Scientist: The site on this bacterial DUF1540 domain-containing protein is made of loops that mix hydrophobic side chains, acidic groups and exposed backbone. How can a nanobody satisfy all three?

The target sequence is: MNDMPPVIRCDATTCFFNRNNNCHAPAINVGGPHPECDTFTTESRHIGRREGSMVGACHVRDCRWNKDLLCSAQGIHVSPHSNHADCTTFEKV

The starting nanobody is: QVQLQESGGGLVQAGGSLRLSCAVSGITFSLYNMYWYRQAPGKQRELVAIIFSYGFTLYADSAKGRFTISRDNTKNTVYLQMDNLKPEDTAVYYCNANRRGNKYWGQGTQVTVSS

Predicted complex (target, then binder):
């Protein structure tokens, strides 16, 4: 049984939940087919809980770390890509 | 096509309660984070509350302790229970569905709180 891994770093600094390159949403989902952060959104203000974020579900089934829609990596990194944010820990199998 | 339809707004006296609903169609609702925003005349739209697809919630300071966001994935509906309403809560309330920064908005429902 894997615990939800942390979001170690998020460089998408325009995101509503980003503070100082950390995600402060309670948890994120990663969707497919590309490893996009489903929780990414832009706002002029920031909100979040005190603690860092965790990865909830991951729908990128062809990721090495995906085990039954859960991430088995020790943690993930998220970076901006075009007009969205991607999990850069993704490795295609 | 995606549709979000708010309901439950109206006129209420200060100290009263209202329950807003937002029925959603055209998306896989369980995958979306759901937001309530409000906009009073002459003011910028402001966040009220978020309920995440996992059921976690976040509240703006103005809503904490008085408002409760919830969702029912079997009915594709998000709710905002608003208690101890104040005249400063008067606004048009909008629901919003968000996934990957793709945002869908409802038309809004008016809440008016008389003193």
């Amino acid at each position: 049984m894997n615990d939800m891994p942390p979001v170690i770093r998020c460089d998408a600094t325009t995101c509503f939940f980003n503070r100082n390159n950390n995600c402060h949403a309670p948890a994120i989902n990663v969707g497919g087919p590309h490893p996009e952060c489903d929780t990414f959104t832009t706002e002029s203000r920031h909100i979040g809980r005190r603690e860092g974020s965790m990865v909830g579900a991951c729908h990128v089934r062809d990721c090495r770390w995906n085990k039954d829609l859960l991430c088995s990596a020790q943690g993930i990194h998220v970076s901006p890509h075009s007009n969205h944010a991607d999990c850069t820990t993704f490795e295609k199998v | 096509q995606v549709q979000l339809q708010e309901s439950g707004g109206g006129l209420v006296q200060a100290g009263g309660s209202l329950r807003l609903s937002c029925a959603v169609s055209g998306i896989t609702f369980s995958l979306y984070n759901m937001y309530w925003y409000r906009q009073a005349p002459g003011k910028q739209r402001e966040l009220v509350a978020i309920i995440f697809s996992y059921g976690f919630t976040l509240y703006a300071d103005s809503a904490k302790g008085r408002f409760t966001i919830s969702r029912d994935n079997t009915k594709n509906t998000v709710y905002l229970q608003m208690d101890n309403l104040k005249p400063e809560d008067t606004a048009v309330y909008y629901c919003n569905a968000n996934r990957r920064g793709n945002k869908y908005w409802g038309q809004g429902t008016q809440v008016t709180v008389s003193s």

Colleague: We can compare variants, each against the current lead, with residues numbered sequentially along each chain and no antibody numbering scheme. All structures and outcomes here are computed, and none has been tested experimentally.

Scientist: What does I50L+Y54W do? In the binder's CDR2, Ile50 rests against the target's Phe17, and Tyr54 against its Ala27, Asn29 and Gly56.

Colleague: That variant is predicted to bind far more weakly, with no reliable pose from which to read contacts. Leucine branches differently and tryptophan is bulkier, so either could disturb the fit.

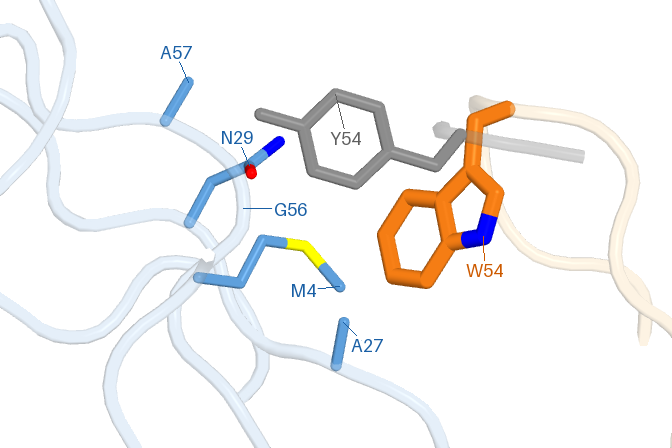
Y54W is shown near the target's Ala27, Asn29 and Gly56, with the old side chain gray, the new one orange and target residues blue. Dashes in these pictures mark polar contacts in a single prediction; the text follows the consensus of the predictions, so the two can differ.

Scientist: And F52D+K103N? The binder's Phe52 contacts the target's Phe17, Ala25, Pro26 and Thr39. In CDR3, Lys103 forms a salt bridge with target Glu43 and a hydrogen bond to the Thr42 backbone.

Colleague: The modelled interface deteriorates severely, and the binder's placement becomes uncertain. The pair puts a charge against a largely nonpolar patch and removes an ion pair, both plausible costs.

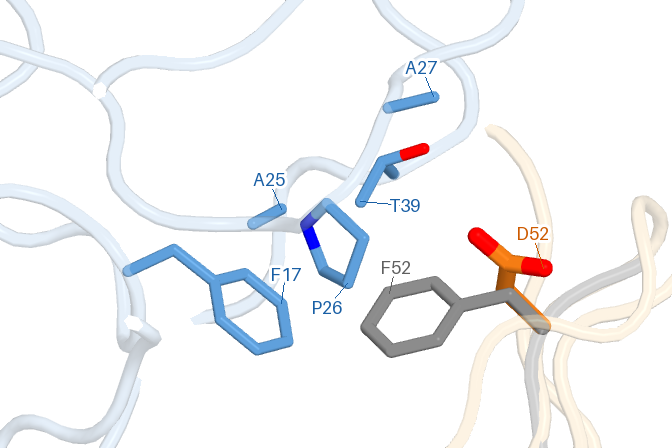
F52D is overlaid on the earlier pose beside target Phe17, Ala25, Pro26 and Thr39.

Scientist: What about F56Y+R100L? Phe56 in CDR2 covers target Pro26 and Ala27. Arg100 in CDR3 lies along target Gly31, Glu36 and Asp38, forms a salt bridge with Asp38, and hydrogen-bonds to the backbone at Gly32 and Asp38.

Colleague: A large predicted loss follows, without a dependable pose. Leucine offers no positive charge to that acidic patch, though the new hydroxyl at 56 could also matter.

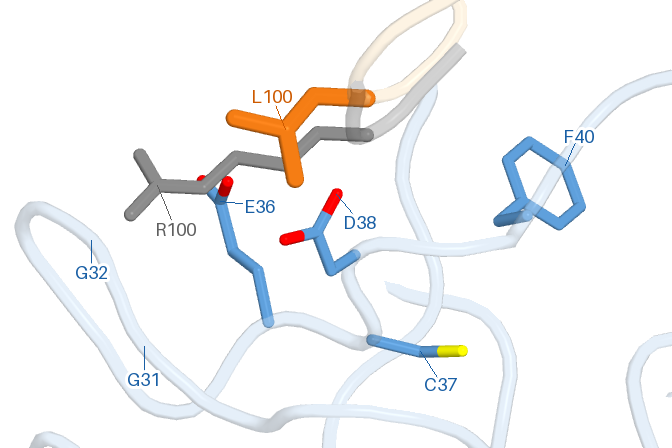
R100L appears with target Gly31, Gly32, Glu36 and Asp38.

Scientist: Then F52V+R100N changes both the binder ring beside target Phe17 and the arginine paired with target Asp38.

Colleague: It is predicted to destabilize the complex greatly, and no clear binding mode emerges. Valine covers less surface, and asparagine is short and neutral. Either might be responsible.

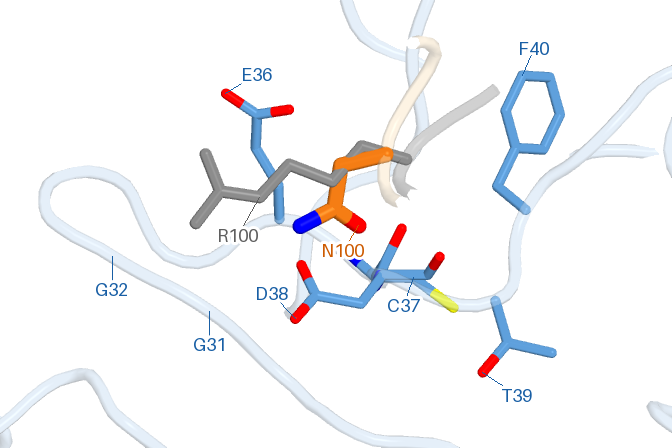
R100N is superimposed on the earlier pose near target Glu36 and Asp38.

Scientist: How does F52L+R99Y fare? Besides the ring on target Phe17 and Pro26, it replaces CDR3's Arg99, which also forms a salt bridge with target Asp38.

Colleague: Predicted binding is much weaker, and the model cannot settle on a pose. Leucine keeps hydrophobicity without the flat face, while tyrosine gives up the charge. The two effects can't be separated.

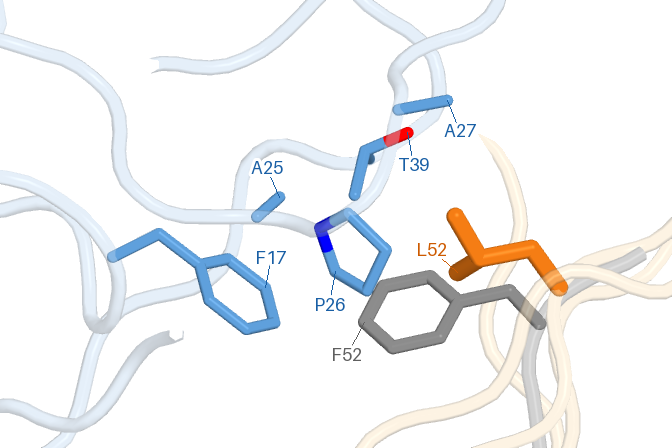
F52L is shown among target Phe17, Ala25, Pro26 and Thr39.

Scientist: Consider F52T+N98Q. Phe52 has those same hydrophobic neighbours, and Asn98 in CDR3 hydrogen-bonds to target Thr41.

Colleague: Here the predicted loss is large, with no trustworthy arrangement. Threonine may leave the patch poorly covered, and glutamine's extra methylene could misplace the amide.

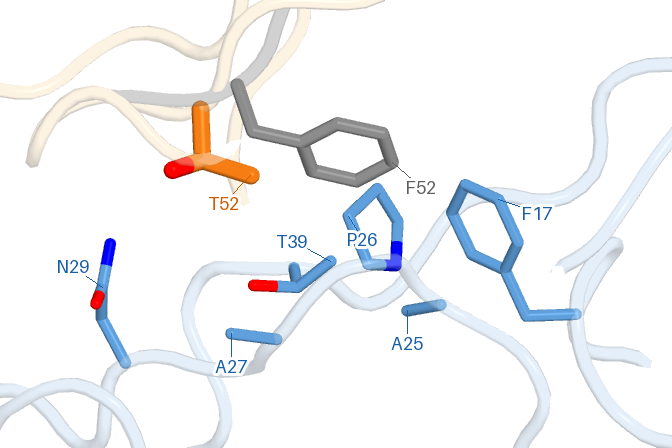
F52T is drawn with target Phe17, Ala25, Pro26 and Thr39.

Scientist: What happens with F52D alone, replacing just the ring that contacts target Phe17, Ala25, Pro26 and Thr39?

Colleague: The complex is predicted to be strongly destabilized and has no convincing pose, so this substitution is damaging by itself. A carboxylate probably pays heavily for shedding water there, while supplying little of the ring's contact area.

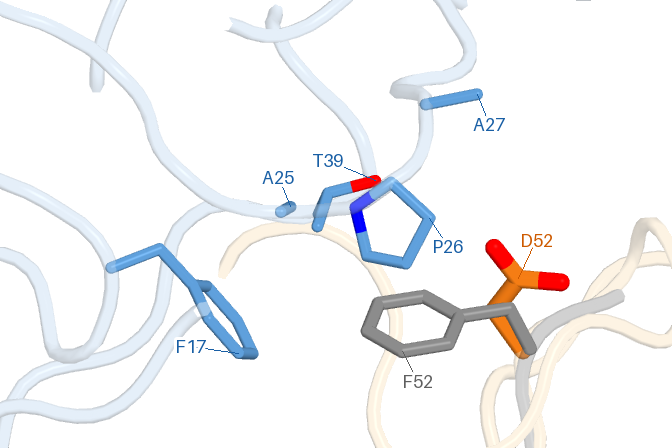
F52D is laid onto the earlier pose near target Phe17, Pro26 and Thr39.

Scientist: And Y54D+R100P? Tyr54 lies against target Ala27, Asn29 and Gly56, while Arg100 engages both the side chain and backbone of target Asp38.

Colleague: The modelled interface deteriorates sharply, leaving the pose undefined. Proline lacks both a charge and a backbone NH, and it constrains the loop. Aspartate at 54 may add its own penalty.

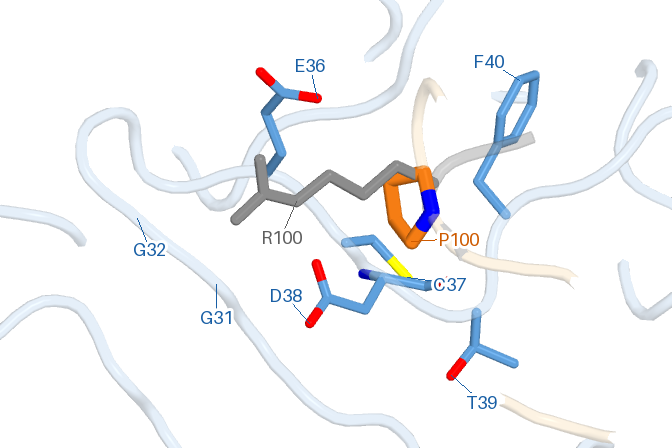
R100P is overlaid on the earlier pose by target Glu36, Cys37 and Asp38.

Scientist: F52Y only adds a hydroxyl to the ring facing target Phe17, Ala25, Pro26 and Thr39. What is the effect?

Colleague: It is predicted to bind far more weakly, with no reliable placement. Aromatic character is apparently not enough. The hydroxyl may lack room or a hydrogen-bond partner.

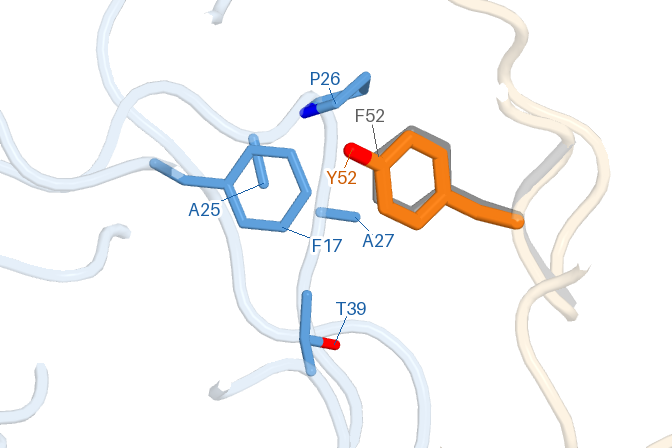
F52Y is superimposed on the earlier pose among target Phe17, Ala25, Pro26 and Thr39.

Scientist: What about Y54Q+R100K? It replaces the tyrosine on target Ala27, Asn29 and Gly56, and the arginine that reaches target Gly31, Gly32, Glu36 and Asp38.

Colleague: This one is predicted to bind more tightly and becomes the current lead. Gln54 keeps the Ala27 contact and hydrogen-bonds to Asn29. Lys100 gives up the glycine contacts but forms salt bridges with both Glu36 and Asp38, retaining the backbone hydrogen bond to Asp38. Better polar pairing is the likely reason, though neither substitution can take the credit alone.

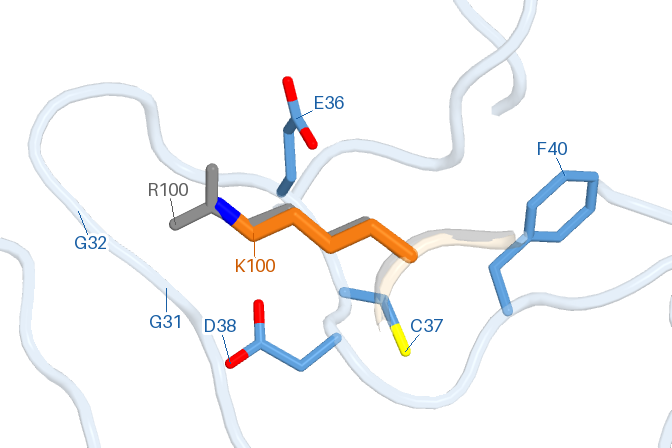
R100K is shown with target Gly31, Gly32, Glu36 and Asp38.

Scientist: On that lead, what does R99H do? Arg99 lies against target Asp38 and pairs with its charge.

Colleague: The result is a predicted loss, so the lead keeps arginine. His99 only grazes Asp38 and the salt bridge disappears, presumably because histidine is shorter and mostly neutral.

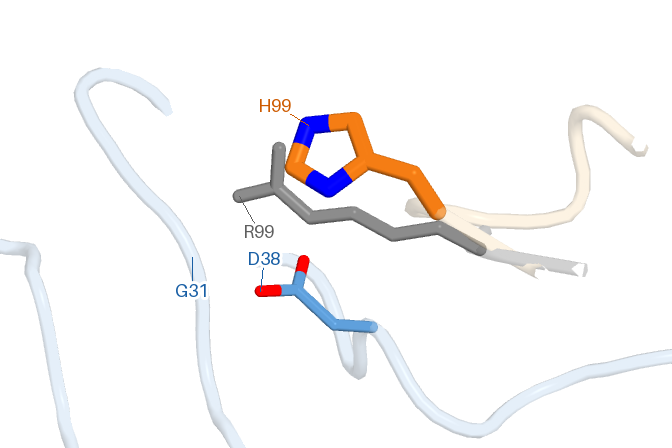
R99H is drawn near target Gly31 and Asp38.

Scientist: And N33L+Y59V? Asn33 in CDR1 just brushes target Thr39, and Tyr59 in CDR2 has only a marginal contact with target Ile47.

Colleague: The modelled interface deteriorates. Leu33 gains contact with target Phe17, but Val59 has no consistent partner, and the binder's Gln54 loses its contact with target Ala27. That may reflect a shift in CDR2 that outweighs the added hydrophobic contact.

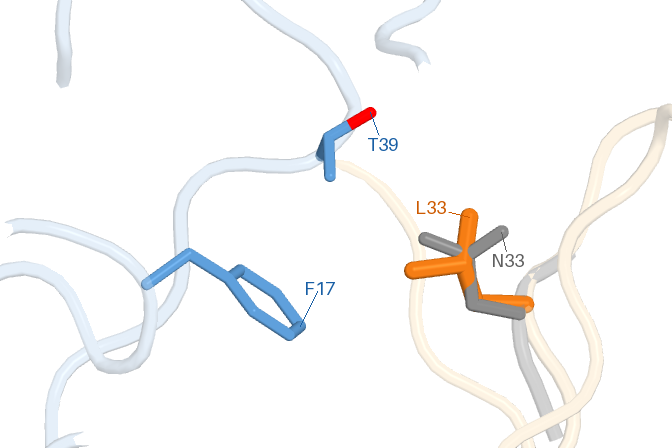
N33L appears beside target Phe17 and Thr39.

Scientist: How about R99H+G101D? Arg99 has its salt bridge to target Asp38, and Gly101 in CDR3 makes a backbone-to-backbone hydrogen bond with target Phe40.

Colleague: Together they are predicted to stabilize the complex, and both enter the current lead. His99 sits against Asp38. Asp101 keeps the backbone bond, lies against Phe40 and Thr41, and hydrogen-bonds to the Thr41 and Thr42 side chains and the Thr42 backbone. Since R99H alone is unfavorable, the gain probably comes from aspartate, whose carboxylate suits those hydroxyl and backbone donors.

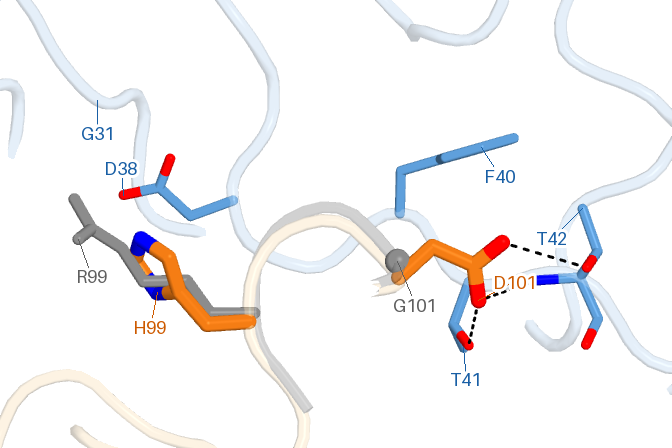
G101D and R99H are shown with target Asp38, Phe40, Thr41 and Thr42.

Scientist: What does L58F bring? In this lead, CDR2's Leu58 touches target Phe17, Pro26, Gly48 and Arg49.

Colleague: It brings a predicted gain and is carried forward. Phe58 lies against Ile47 and Arg49 instead, and the binder's Asp101 adds close contact with target Thr42. Meanwhile, binder Tyr35 loses target Phe16, and binder Leu47 loses target Ile47. The ring may suit the isoleucine and the long arginine side chain, but with such mixed changes the contacts don't fully explain the result.

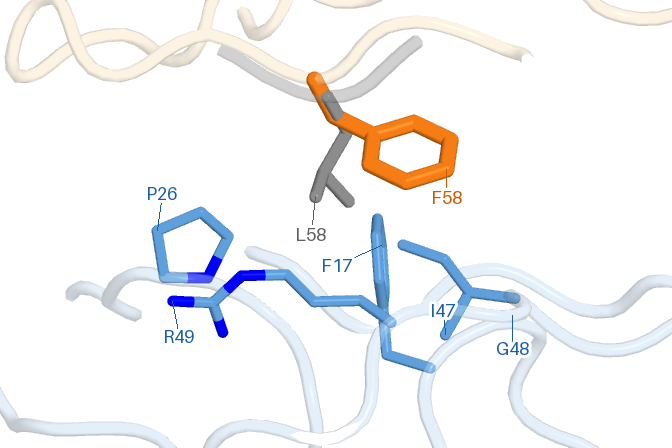
L58F is drawn among target Phe17, Pro26, Ile47, Gly48 and Arg49.

Scientist: Next is H99L+D101L. His99 rests on target Asp38, while Asp101 hydrogen-bonds to target Phe40, Thr41 and Thr42.

Colleague: The variant is predicted to bind much more weakly, and its pose is unresolved. Leucine resembles aspartate in shape but cannot accept side-chain hydrogen bonds. A nonpolar residue beside Asp38 may contribute too.

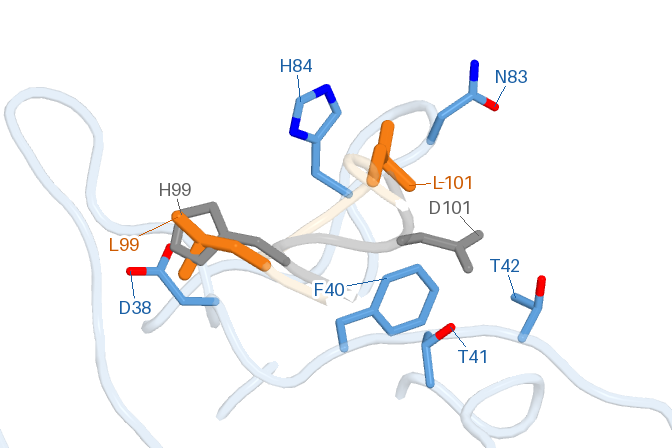
D101L and H99L appear with target Asp38, Phe40, Thr41 and Thr42.

Scientist: And F52Y+F56I? Both binder rings contact target Pro26, with Phe52 also reaching Phe17, Ala25 and Thr39, and Phe56 reaching Ala27.

Colleague: That gives a large predicted loss and no credible pose. F52Y alone has a similar effect on the starting design, so we learn little about isoleucine at 56.

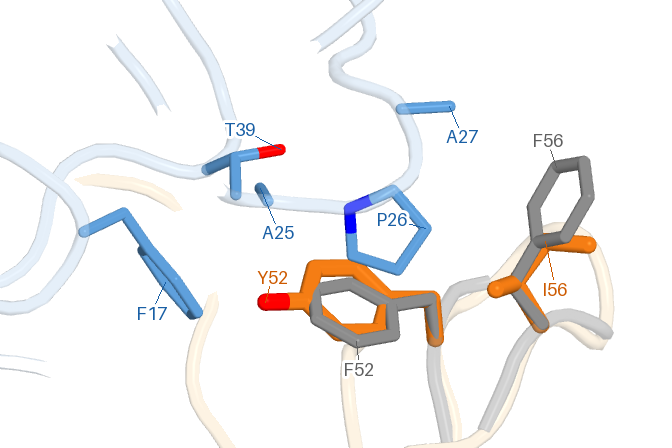
F52Y and F56I are overlaid on the earlier pose near target Phe17, Pro26 and Ala27.

Scientist: What about Q54N+F58R? In this lead, Gln54 touches target Ala27 and Asn29, and hydrogen-bonds to Asn29 and the Ile28 backbone. Phe58 lies on target Ile47 and Arg49.

Colleague: The modelled interface deteriorates greatly, with no well-defined pose. Asparagine may be too short to reach those partners, and Arg58 could be repelled by the target's Arg49. Either or both may be at fault.

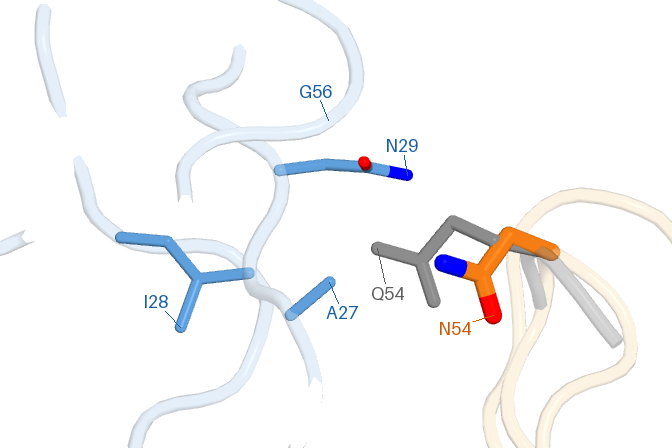
Q54N is superimposed on the earlier pose by target Ala27, Ile28 and Asn29.

Scientist: And F52D+F58L? It replaces the ring on target Phe17, Ala25, Pro26 and Thr39, and restores leucine where Phe58 meets target Ile47 and Arg49.

Colleague: It is predicted to destabilize the complex severely, and the binder has no dependable placement. Undoing L58F probably costs something, but aspartate at 52 is the likelier main cause, given its effect alone.

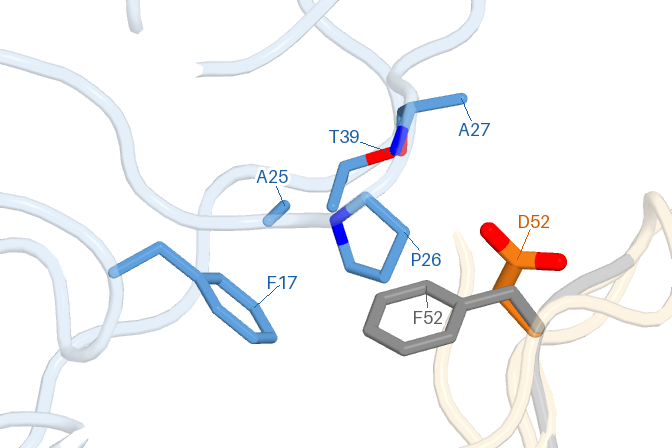
F52D is laid onto the earlier pose beside target Phe17, Ala25, Pro26 and Thr39.

Scientist: Which design comes out best overall?

Colleague: The one carrying Y54Q+L58F+R99H+R100K+G101D. It is predicted to bind far more tightly than the start, with a confidently modelled interface.

Its sequence is: QVQLQESGGGLVQAGGSLRLSCAVSGITFSLYNMYWYRQAPGKQRELVAIIFSQGFTFYADSAKGRFTISRDNTKNTVYLQMDNLKPEDTAVYYCNANHKDNKYWGQGTQVTVSS

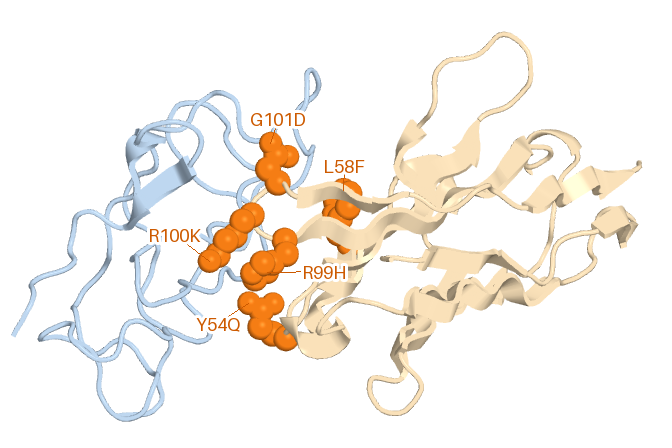
The final complex shows the target in pale blue, the binder in pale orange and side chains that differ from the start as orange spheres.

Scientist: So what does this target want from a binder?

Colleague: The predictions favor hydrophobic contacts from CDR2 alongside well-placed polar groups. Phenylalanine at binder position 52 suits the target's Phe17, Ala25, Pro26 and Thr39. Ile50 and Phe56 flank it, though neither is varied alone. Phenylalanine at 58 is preferred over leucine and meets target Ile47 and Arg49, while glutamine at 54 reaches target Asn29 and the Ile28 backbone.

In CDR3, they favor lysine at 100 between target Glu36 and Asp38, as judged together with Gln54, and aspartate at 101 against target Thr41 and Thr42. Both positions also hydrogen-bond backbone to backbone with the target. Histidine at 99 is tolerated alongside Asp101 but shows no benefit by itself.

The predictions argue against replacing Phe52, even with tyrosine. More tentatively, since the evidence comes from paired substitutions, they disfavor removing the positive charge at 100, putting a nonpolar side chain at 101, shortening Gln54 or placing a positive charge at 58.